Student: The target is a DUF4298 domain-containing protein from Eubacteriales, possibly just one domain of it. Its helical site mixes lysines and an arginine with hydrophobic side chains. How does a binder cover the greasy parts while accommodating those charges?

The target sequence is: MINDPHLQEAILRIRKMEKCFDMLLTARKKPIDPVHEKTLLAALKKYYEGGLWLYDYELDEKGLLPKDLKRGVLSQDAVYDFLSEIK

The starting 93-residue minibinder is: DEEEEELDELFLFAYDEDGRLRIYDLDTGDEVESVEVDSPEDAIEFIQEFVERMIEELEEEEDEDFDFDIDMDFIDDEDGLLVMILIEYEFSN

Backbone model:
């Protein structure tokens, strides 16, 4: 209802990273351009390890994110396991 | 139909060690454009100009103001510069 600049910023970030993660998961089944995949991986790693993931995770835990927001990327098990496999 | 849908555009810009800036459409995974640039600063300038062209094209087509939310995220690491851009369009009253 009230637009919080920090919350809106987080929602946009989550949408970007969800698409990034979805593309990476799809690439496991149907190969994509290696440069494209490498770039997506770098983005996901920076998000997960850089502190912004945790910030967005806490927003979700507080119930501040929209109910219809796709946020599989906020699952630590999914992202951690995925990143551990490509090491 | 068109008036009822929100339009989201998400592009991935990848600037690599070879000095090539690549633009991907994240909905399709296709490379849309590729250009050589001399520096990360030039890559950023090209990206900003690309976004401006997209916005101008949309405003000209609709002949009215849109409210745009543009989110640019710059990631600079040892493999290169990554830029992800999300553009959302809303009709302004």
């Amino acid at each position: 209802m009230i637009n919080d600049p920090h919350l809106q910023e987080a929602i946009l970030r989550i949408r970007k990273m969800e698409k990034c993660f979805d593309m990476l998961l799809t690439a496991r089944k149907k190969p994509i351009d290696p440069v494209h995949e490498k770039t997506l991986l770098a983005a996901l790693k920076k998000y997960y390890e850089g502190g912004l993931w945790l910030y967005d995770y806490e927003l979700d835990e507080k119930g501040l994110l929209p109910k219809d927001l796709k946020r599989g990327v906020l699952s630590q098990d999914a992202v951690y396991d995925f990143l551990s496999e490509i090491k | 139909d068109e008036e009822e849908e929100e339009l989201d555009e998400l592009f991935l810009f990848a600037y690599d060690e070879d000095g090539r800036l690549r633009i991907y459409d994240l909905d399709t995974g296709d490379e849309v454009e590729s250009v050589e640039v001399d520096s990360p600063e030039d890559a950023i300038e090209f990206i900003q100009e690309f976004v401006e062209r997209m916005i101008e094209e949309l405003e000209e087509e609709e002949d009215e103001d849109f409210d745009f939310d543009i989110d640019m995220d710059f990631i600079d690491d040892e493999d290169g510069l990554l830029v992800m851009i999300l553009i959302e369009y809303e009709f302004s009253n």

Tutor: The binder presents a sheet to those helices. Its L10, L12, L82, M84 and L86 supply packing, while its D71, D79 and E88 pair with target K16, K38 and R15, respectively. All structures and binding effects here come from computation, not measurement.

Student: The first trial swaps L82S/L86F, both on the binder's fifth strand. What happens?

Tutor: The modelled interface improves greatly, and this becomes the working design. L86 touched only target K16, whereas F86 lies against target L12, R15, K16 and K19. Arginine and lysine have long hydrocarbon stems, which plausibly suit a flat ring. S82 gives up leucine's packing on target T39 and A43, merely grazing T39. The ring is the likelier benefit, though neither swap is tested alone.

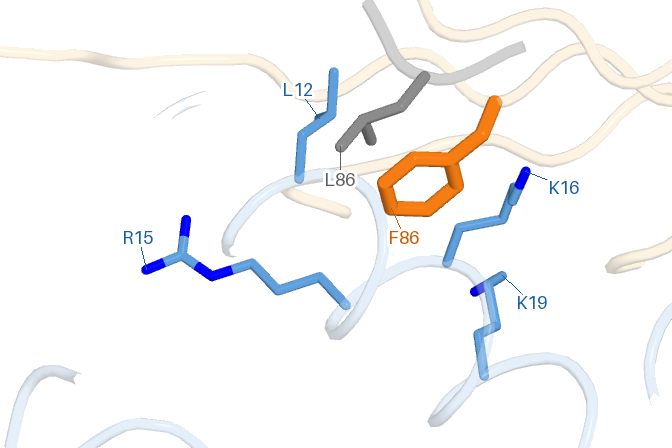
Binder L86F near target L12, R15, K16 and K19, with the old side chain gray, the new one orange and target residues blue. These views use one predicted model apiece and draw its polar contacts as dashes; the text follows the consensus of the predictions, so the two can differ.

Student: What about S82T/F86E at the same positions?

Tutor: Computed binding goes down sharply, and no reliable pose emerges. Glutamate might seem suited to target R15, K16 and K19, but it cannot offer their stems the broad surface that F86 does. That is an inference, and T82 may contribute.

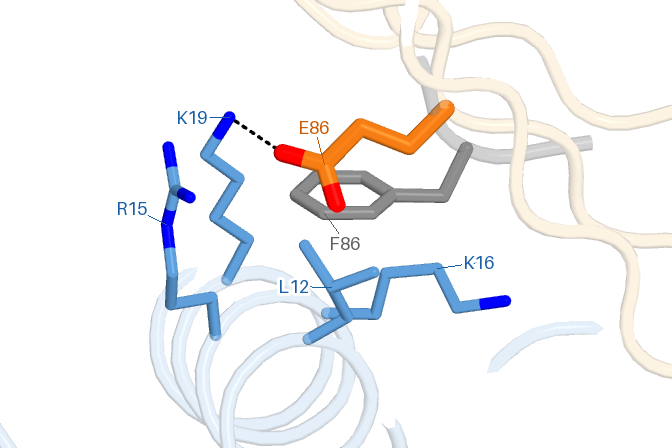
Binder F86E with target L12, R15, K16 and K19.

Student: And D73L/F74Y, on the fourth strand?

Tutor: That is predicted to impair binding severely, leaving the binder's placement uncertain. In the working design, D73 forms salt bridges with target K16 and K46, which leucine cannot do. F74 hydrogen-bonds to K46 through its backbone, which tyrosine shares, so I suspect the lost charge more.

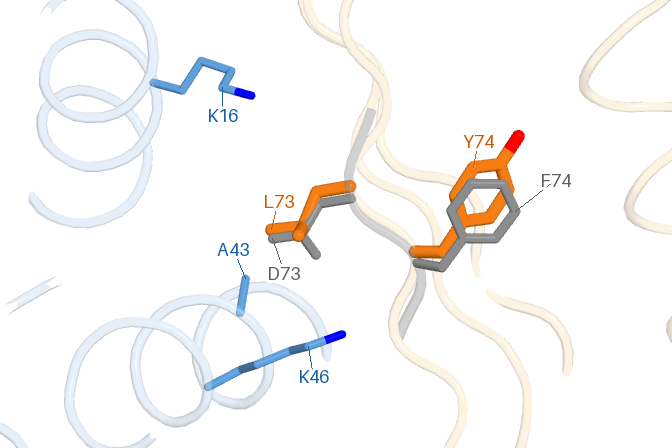
Binder D73L/F74Y with target K16, A43 and K46.

Student: How does L10Q/Y24T fare, on the first and second strands?

Tutor: The modelled interface deteriorates badly, with no dependable pose. Binder L10 rests on target K19 and M23, and Y24 on target H36. Making the first polar and the second small probably strips away useful packing.

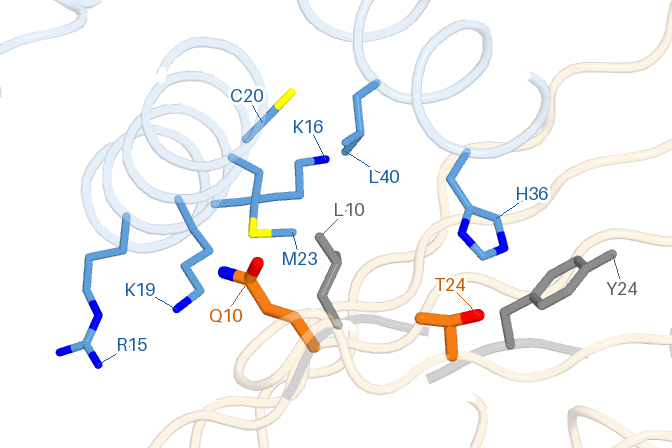
Binder L10Q/Y24T with target R15, K16, K19, C20, M23, H36 and L40.

Student: Next is F86W/E88R, on the fifth strand.

Tutor: It is expected to hurt a great deal. W86 reaches the same target residues as F86, but R88 replaces a salt bridge to target R15 with a nearby like charge. Binder D8 also loses target K19, and L10 loses M23. Repulsion is plausible, although the larger ring may also disturb the fit.

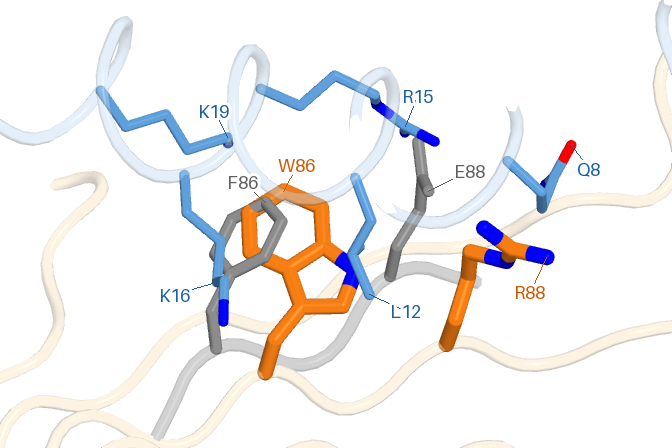
Binder F86W/E88R with target Q8, L12, R15, K16 and K19.

Student: What does L26Y/F74E do?

Tutor: Computed binding goes down steeply. L26, in a binder loop, sits against target M23, H36 and L40. Tyrosine hydrogen-bonds to the backbone of target K19 and touches K19 and M23, but abandons H36 and L40. E74 keeps the backbone bond to target K46. The lost leucine packing may matter, as may removing the ring at 74.

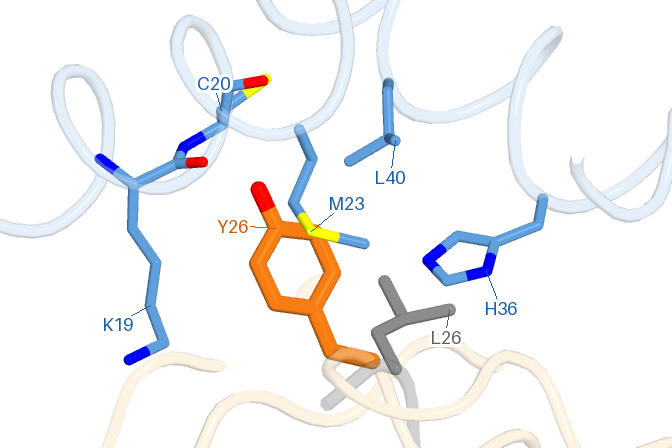
Binder L26Y with target K19, C20, M23, H36 and L40.

Student: Then D73Y/D77E?

Tutor: The pair is predicted to impair binding heavily, and the pose is unresolved. Loop residue D77 only brushes target K38, and glutamate retains its charge. Tyrosine at 73 removes the charge shared between target K16 and K46, making it the stronger suspect.

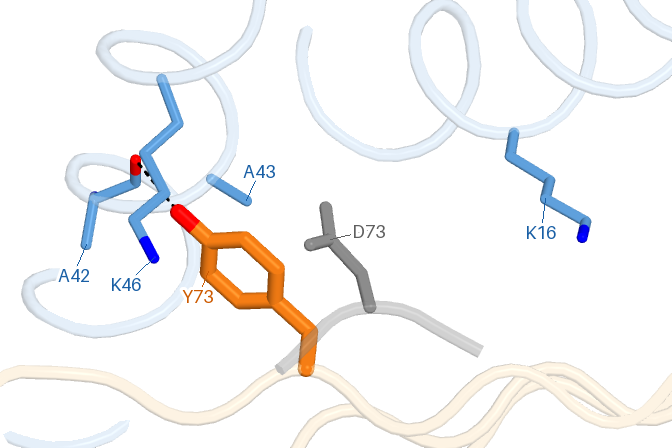
Binder D73Y with target K16, A42, A43 and K46.

Student: And D73S/F74L?

Tutor: The modelled interface deteriorates plainly. S73 hydrogen-bonds to target K16 but forms no salt bridge, while L74 preserves the backbone bond to target K46. A small polar residue seems to replace aspartate only partly, though the change at 74 could also cost something.

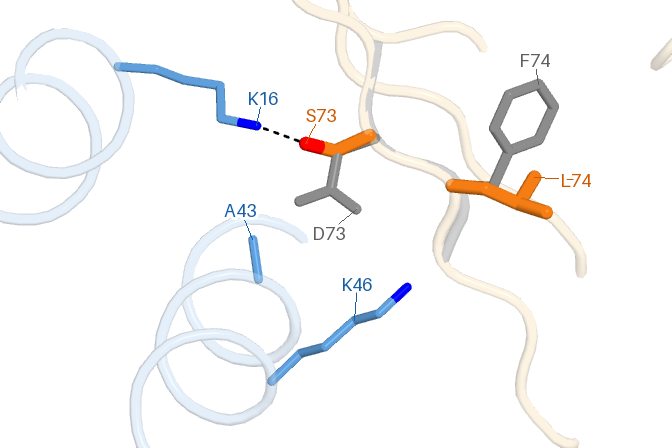
Binder D73S/F74L with target K16, A43 and K46.

Student: What comes of L26M/E88Y?

Tutor: These swaps are expected to hurt considerably. M26 keeps target L40 but lets go of M23 and H36, suggesting that leucine's branched shape matters. Y88 retains target L12 but loses all contact with R15. Either loss could be responsible.

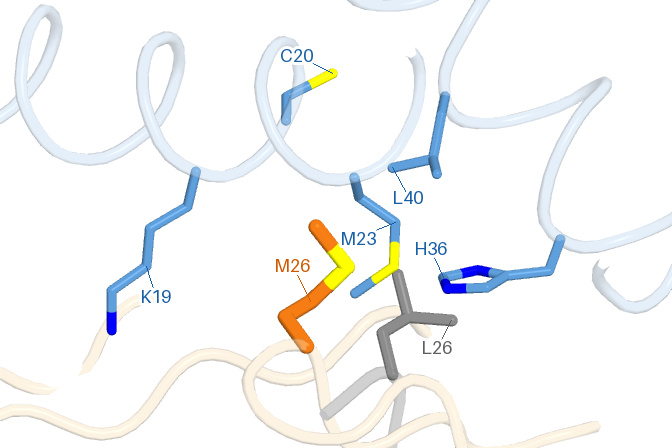
Binder L26M with target K19, C20, M23, H36 and L40.

Student: Suppose the trial is L26Y/F86V.

Tutor: Computed binding goes down a long way, without a credible pose. L26Y has already appeared in a losing pair, and valine is probably too short to cover target L12, R15, K16 and K19 as F86 does.

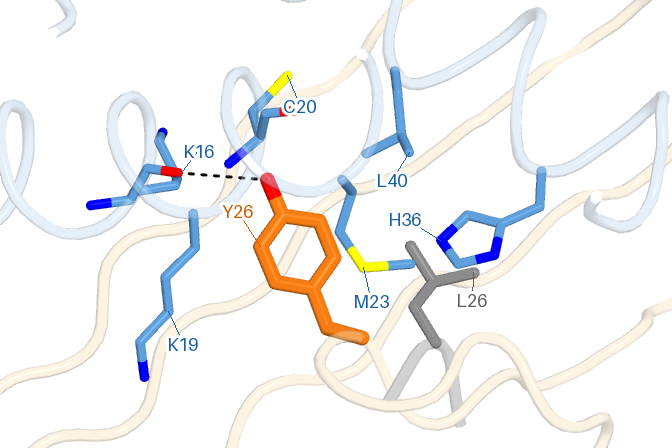
Binder L26Y with target K16, K19, C20, M23, H36 and L40.

Student: How about D8N/Y24H, on the first and second strands?

Tutor: Predicted binding is about the same, so the working design stays. N8 trades a salt bridge and packing with target K19 for a hydrogen bond. H24 still lies against target H36 and adds a hydrogen bond to it. Both positions may be tolerant, or the effects may cancel.

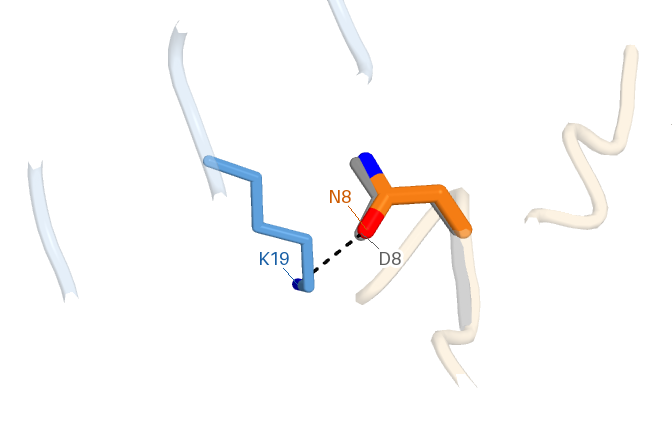
Binder D8N with target K19.

Student: What of M84Y/F86I, on the fifth strand?

Tutor: The modelled interface deteriorates severely, and the binder finds no clear placement. Flexible M84 fits among target K16, C20, T39 and A43, where a rigid tyrosine might be crowded. Isoleucine at 86 stays hydrophobic but lacks the ring's breadth.

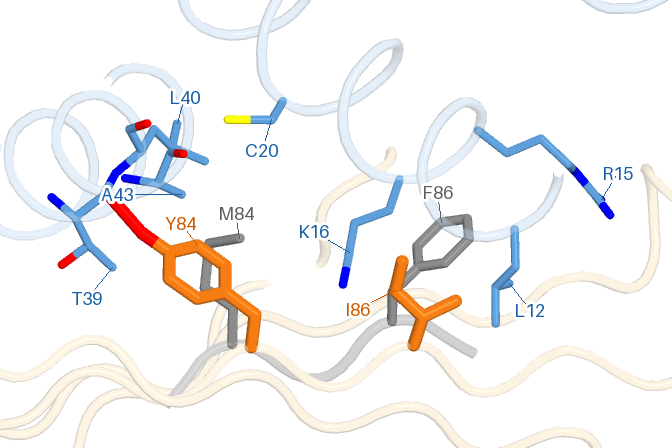
Binder M84Y/F86I with target L12, R15, K16, C20, T39, L40 and A43.

Student: And D71E/F86M?

Tutor: That is predicted to impair binding greatly. On the fourth strand, E71 keeps aspartate's packing and its salt bridge to target K16, but approaches the like charge of target E9. M86 holds target R15 and K16 while losing L12 and K19. Repulsion and reduced coverage could both contribute.

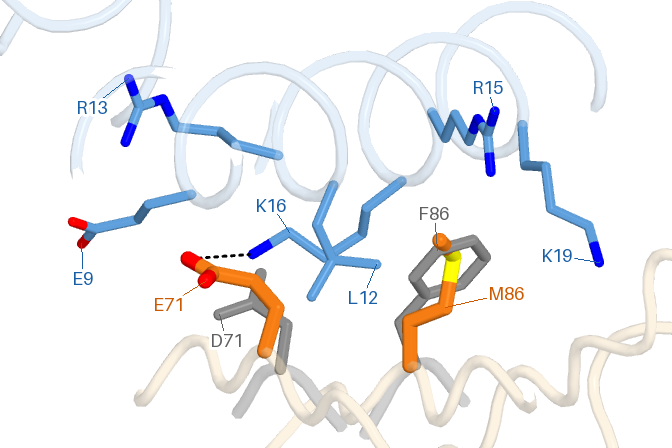
Binder D71E/F86M with target E9, L12, R13, R15, K16 and K19.

Student: Where does D79P/M84A lead?

Tutor: Computed binding goes down sharply, and the pose shifts. Proline removes the binder loop's salt bridge from 79 to target K38. Alanine at 84 scarcely reaches target K16 and leaves C20, T39 and A43. Contacts gained in the shifted pose apparently do not compensate.

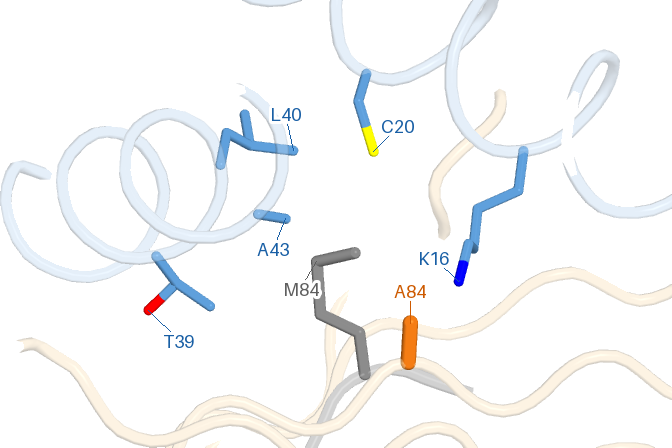
Binder M84A with target K16, C20, T39, L40 and A43.

Student: What happens with D27E/D71L?

Tutor: The modelled interface is about as good as before, and the swaps are not kept. Loop residue E27 preserves the salt bridge to target K19 and adds packing on K19 and M23. L71 loses its salt bridge but still lies against target L12 and K16. Charge at 71 therefore looks dispensable, at least alongside E27.

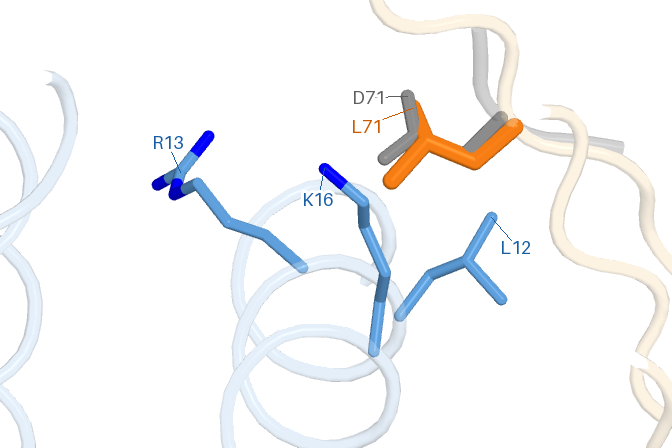
Binder D71L with target L12, R13 and K16.

Student: And G29S/D71Y?

Tutor: They are expected to hurt badly, and no trustworthy pose results. Tyrosine may be too bulky beside target L12 and K16, where leucine was accommodated. Alternatively, G29 on the third strand, which just skims target H36, may need glycine's backbone freedom.

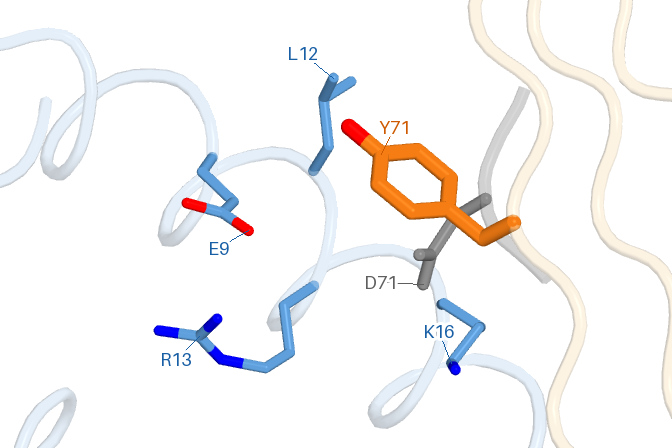
Binder D71Y with target E9, L12, R13 and K16.

Student: What about D25N/E88Q?

Tutor: Computed binding goes up plainly, and this becomes the working design. Position 25, on the second strand, has no lasting target contact before or after. Q88 still leans on target R15 but loses the salt bridge and the contact with target L12. Binder I75 gains target T39, while M84 loses C20. These contacts do not explain the gain. Trimming negative charge from a very acidic binder might help, but neither swap is isolated.

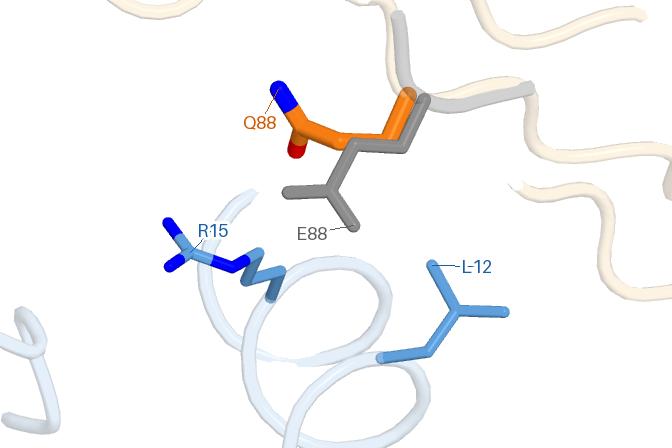
Binder E88Q with target L12 and R15.

Student: From there, how does D27E/G29T do?

Tutor: It is predicted to impair binding clearly. E27 keeps the salt bridge to target K19 and adds packing there, while T29, like glycine, hardly meets target H36. Since D27E appeared in a neutral pair, I suspect the loss of glycine, though the contacts do not settle it.

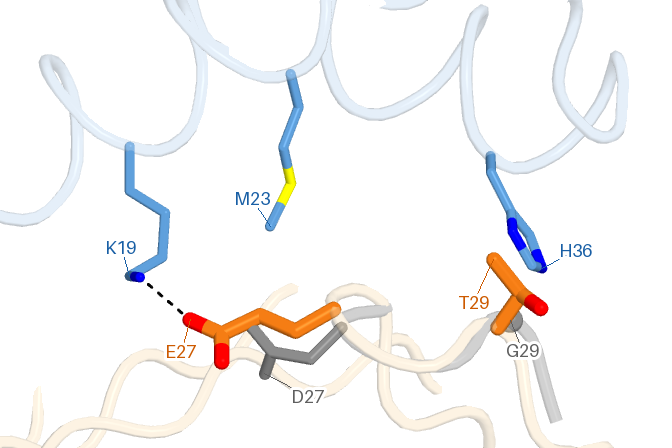
Binder D27E/G29T with target K19, M23 and H36.

Student: And E3L/Y24W?

Tutor: Computed binding holds about level, so neither swap is carried forward. Loop position 3 makes no steady target contact either way. W24 keeps the packing on target H36, adds a hydrogen bond to it and reaches target V35. Extra contacts need not raise predicted affinity.

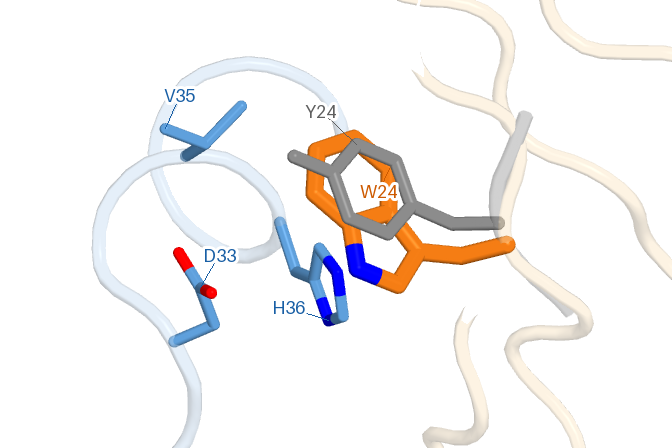
Binder Y24W with target D33, V35 and H36.

Student: Which design is best overall?

Tutor: The one carrying D25N/L82S/L86F/E88Q. It is predicted to bind far better than the start, with a confidently modelled interface.

Its sequence is: DEEEEELDELFLFAYDEDGRLRIYNLDTGDEVESVEVDSPEDAIEFIQEFVERMIEELEEEEDEDFDFDIDMDFIDDEDGLSVMIFIQYEFSN

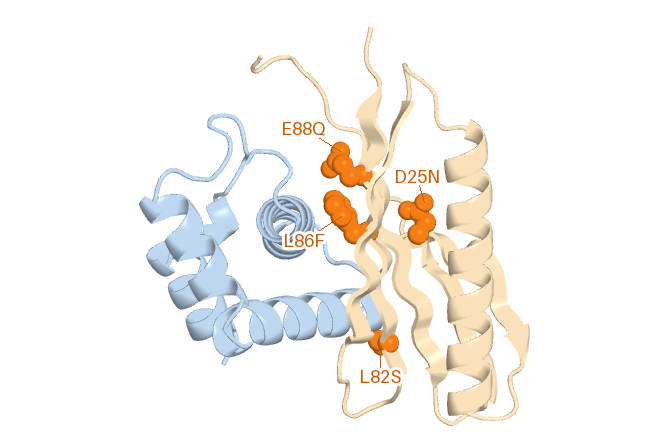
The final complex, with the target pale blue, the binder pale orange and side chains that differ from the start as orange spheres.

Student: So what does this target want from a binder?

Tutor: The predictions favor phenylalanine at binder 86, across target L12 and the stems of R15, K16 and K19. They favor leucines at 10 and 26 around target M23, methionine at 84 by T39, and a ring at 24 against H36, where tyrosine, histidine and tryptophan all appear acceptable. Binder L12 and I75 add packing around target T39, although neither was varied.

Among charges, they favor aspartate at 73, between target K16 and K46, with other acids facing K19 and K38. Not every salt bridge seems necessary: neutral residues are tolerated at 8 and 71, and the best design has glutamine at 88.

They argue against replacing F86, L26, M84 or G29, removing the charge at 73, putting tyrosine at 71, or placing like charges beside target R15 or E9. Because the swaps all came in pairs, each preference for a single position remains an inference.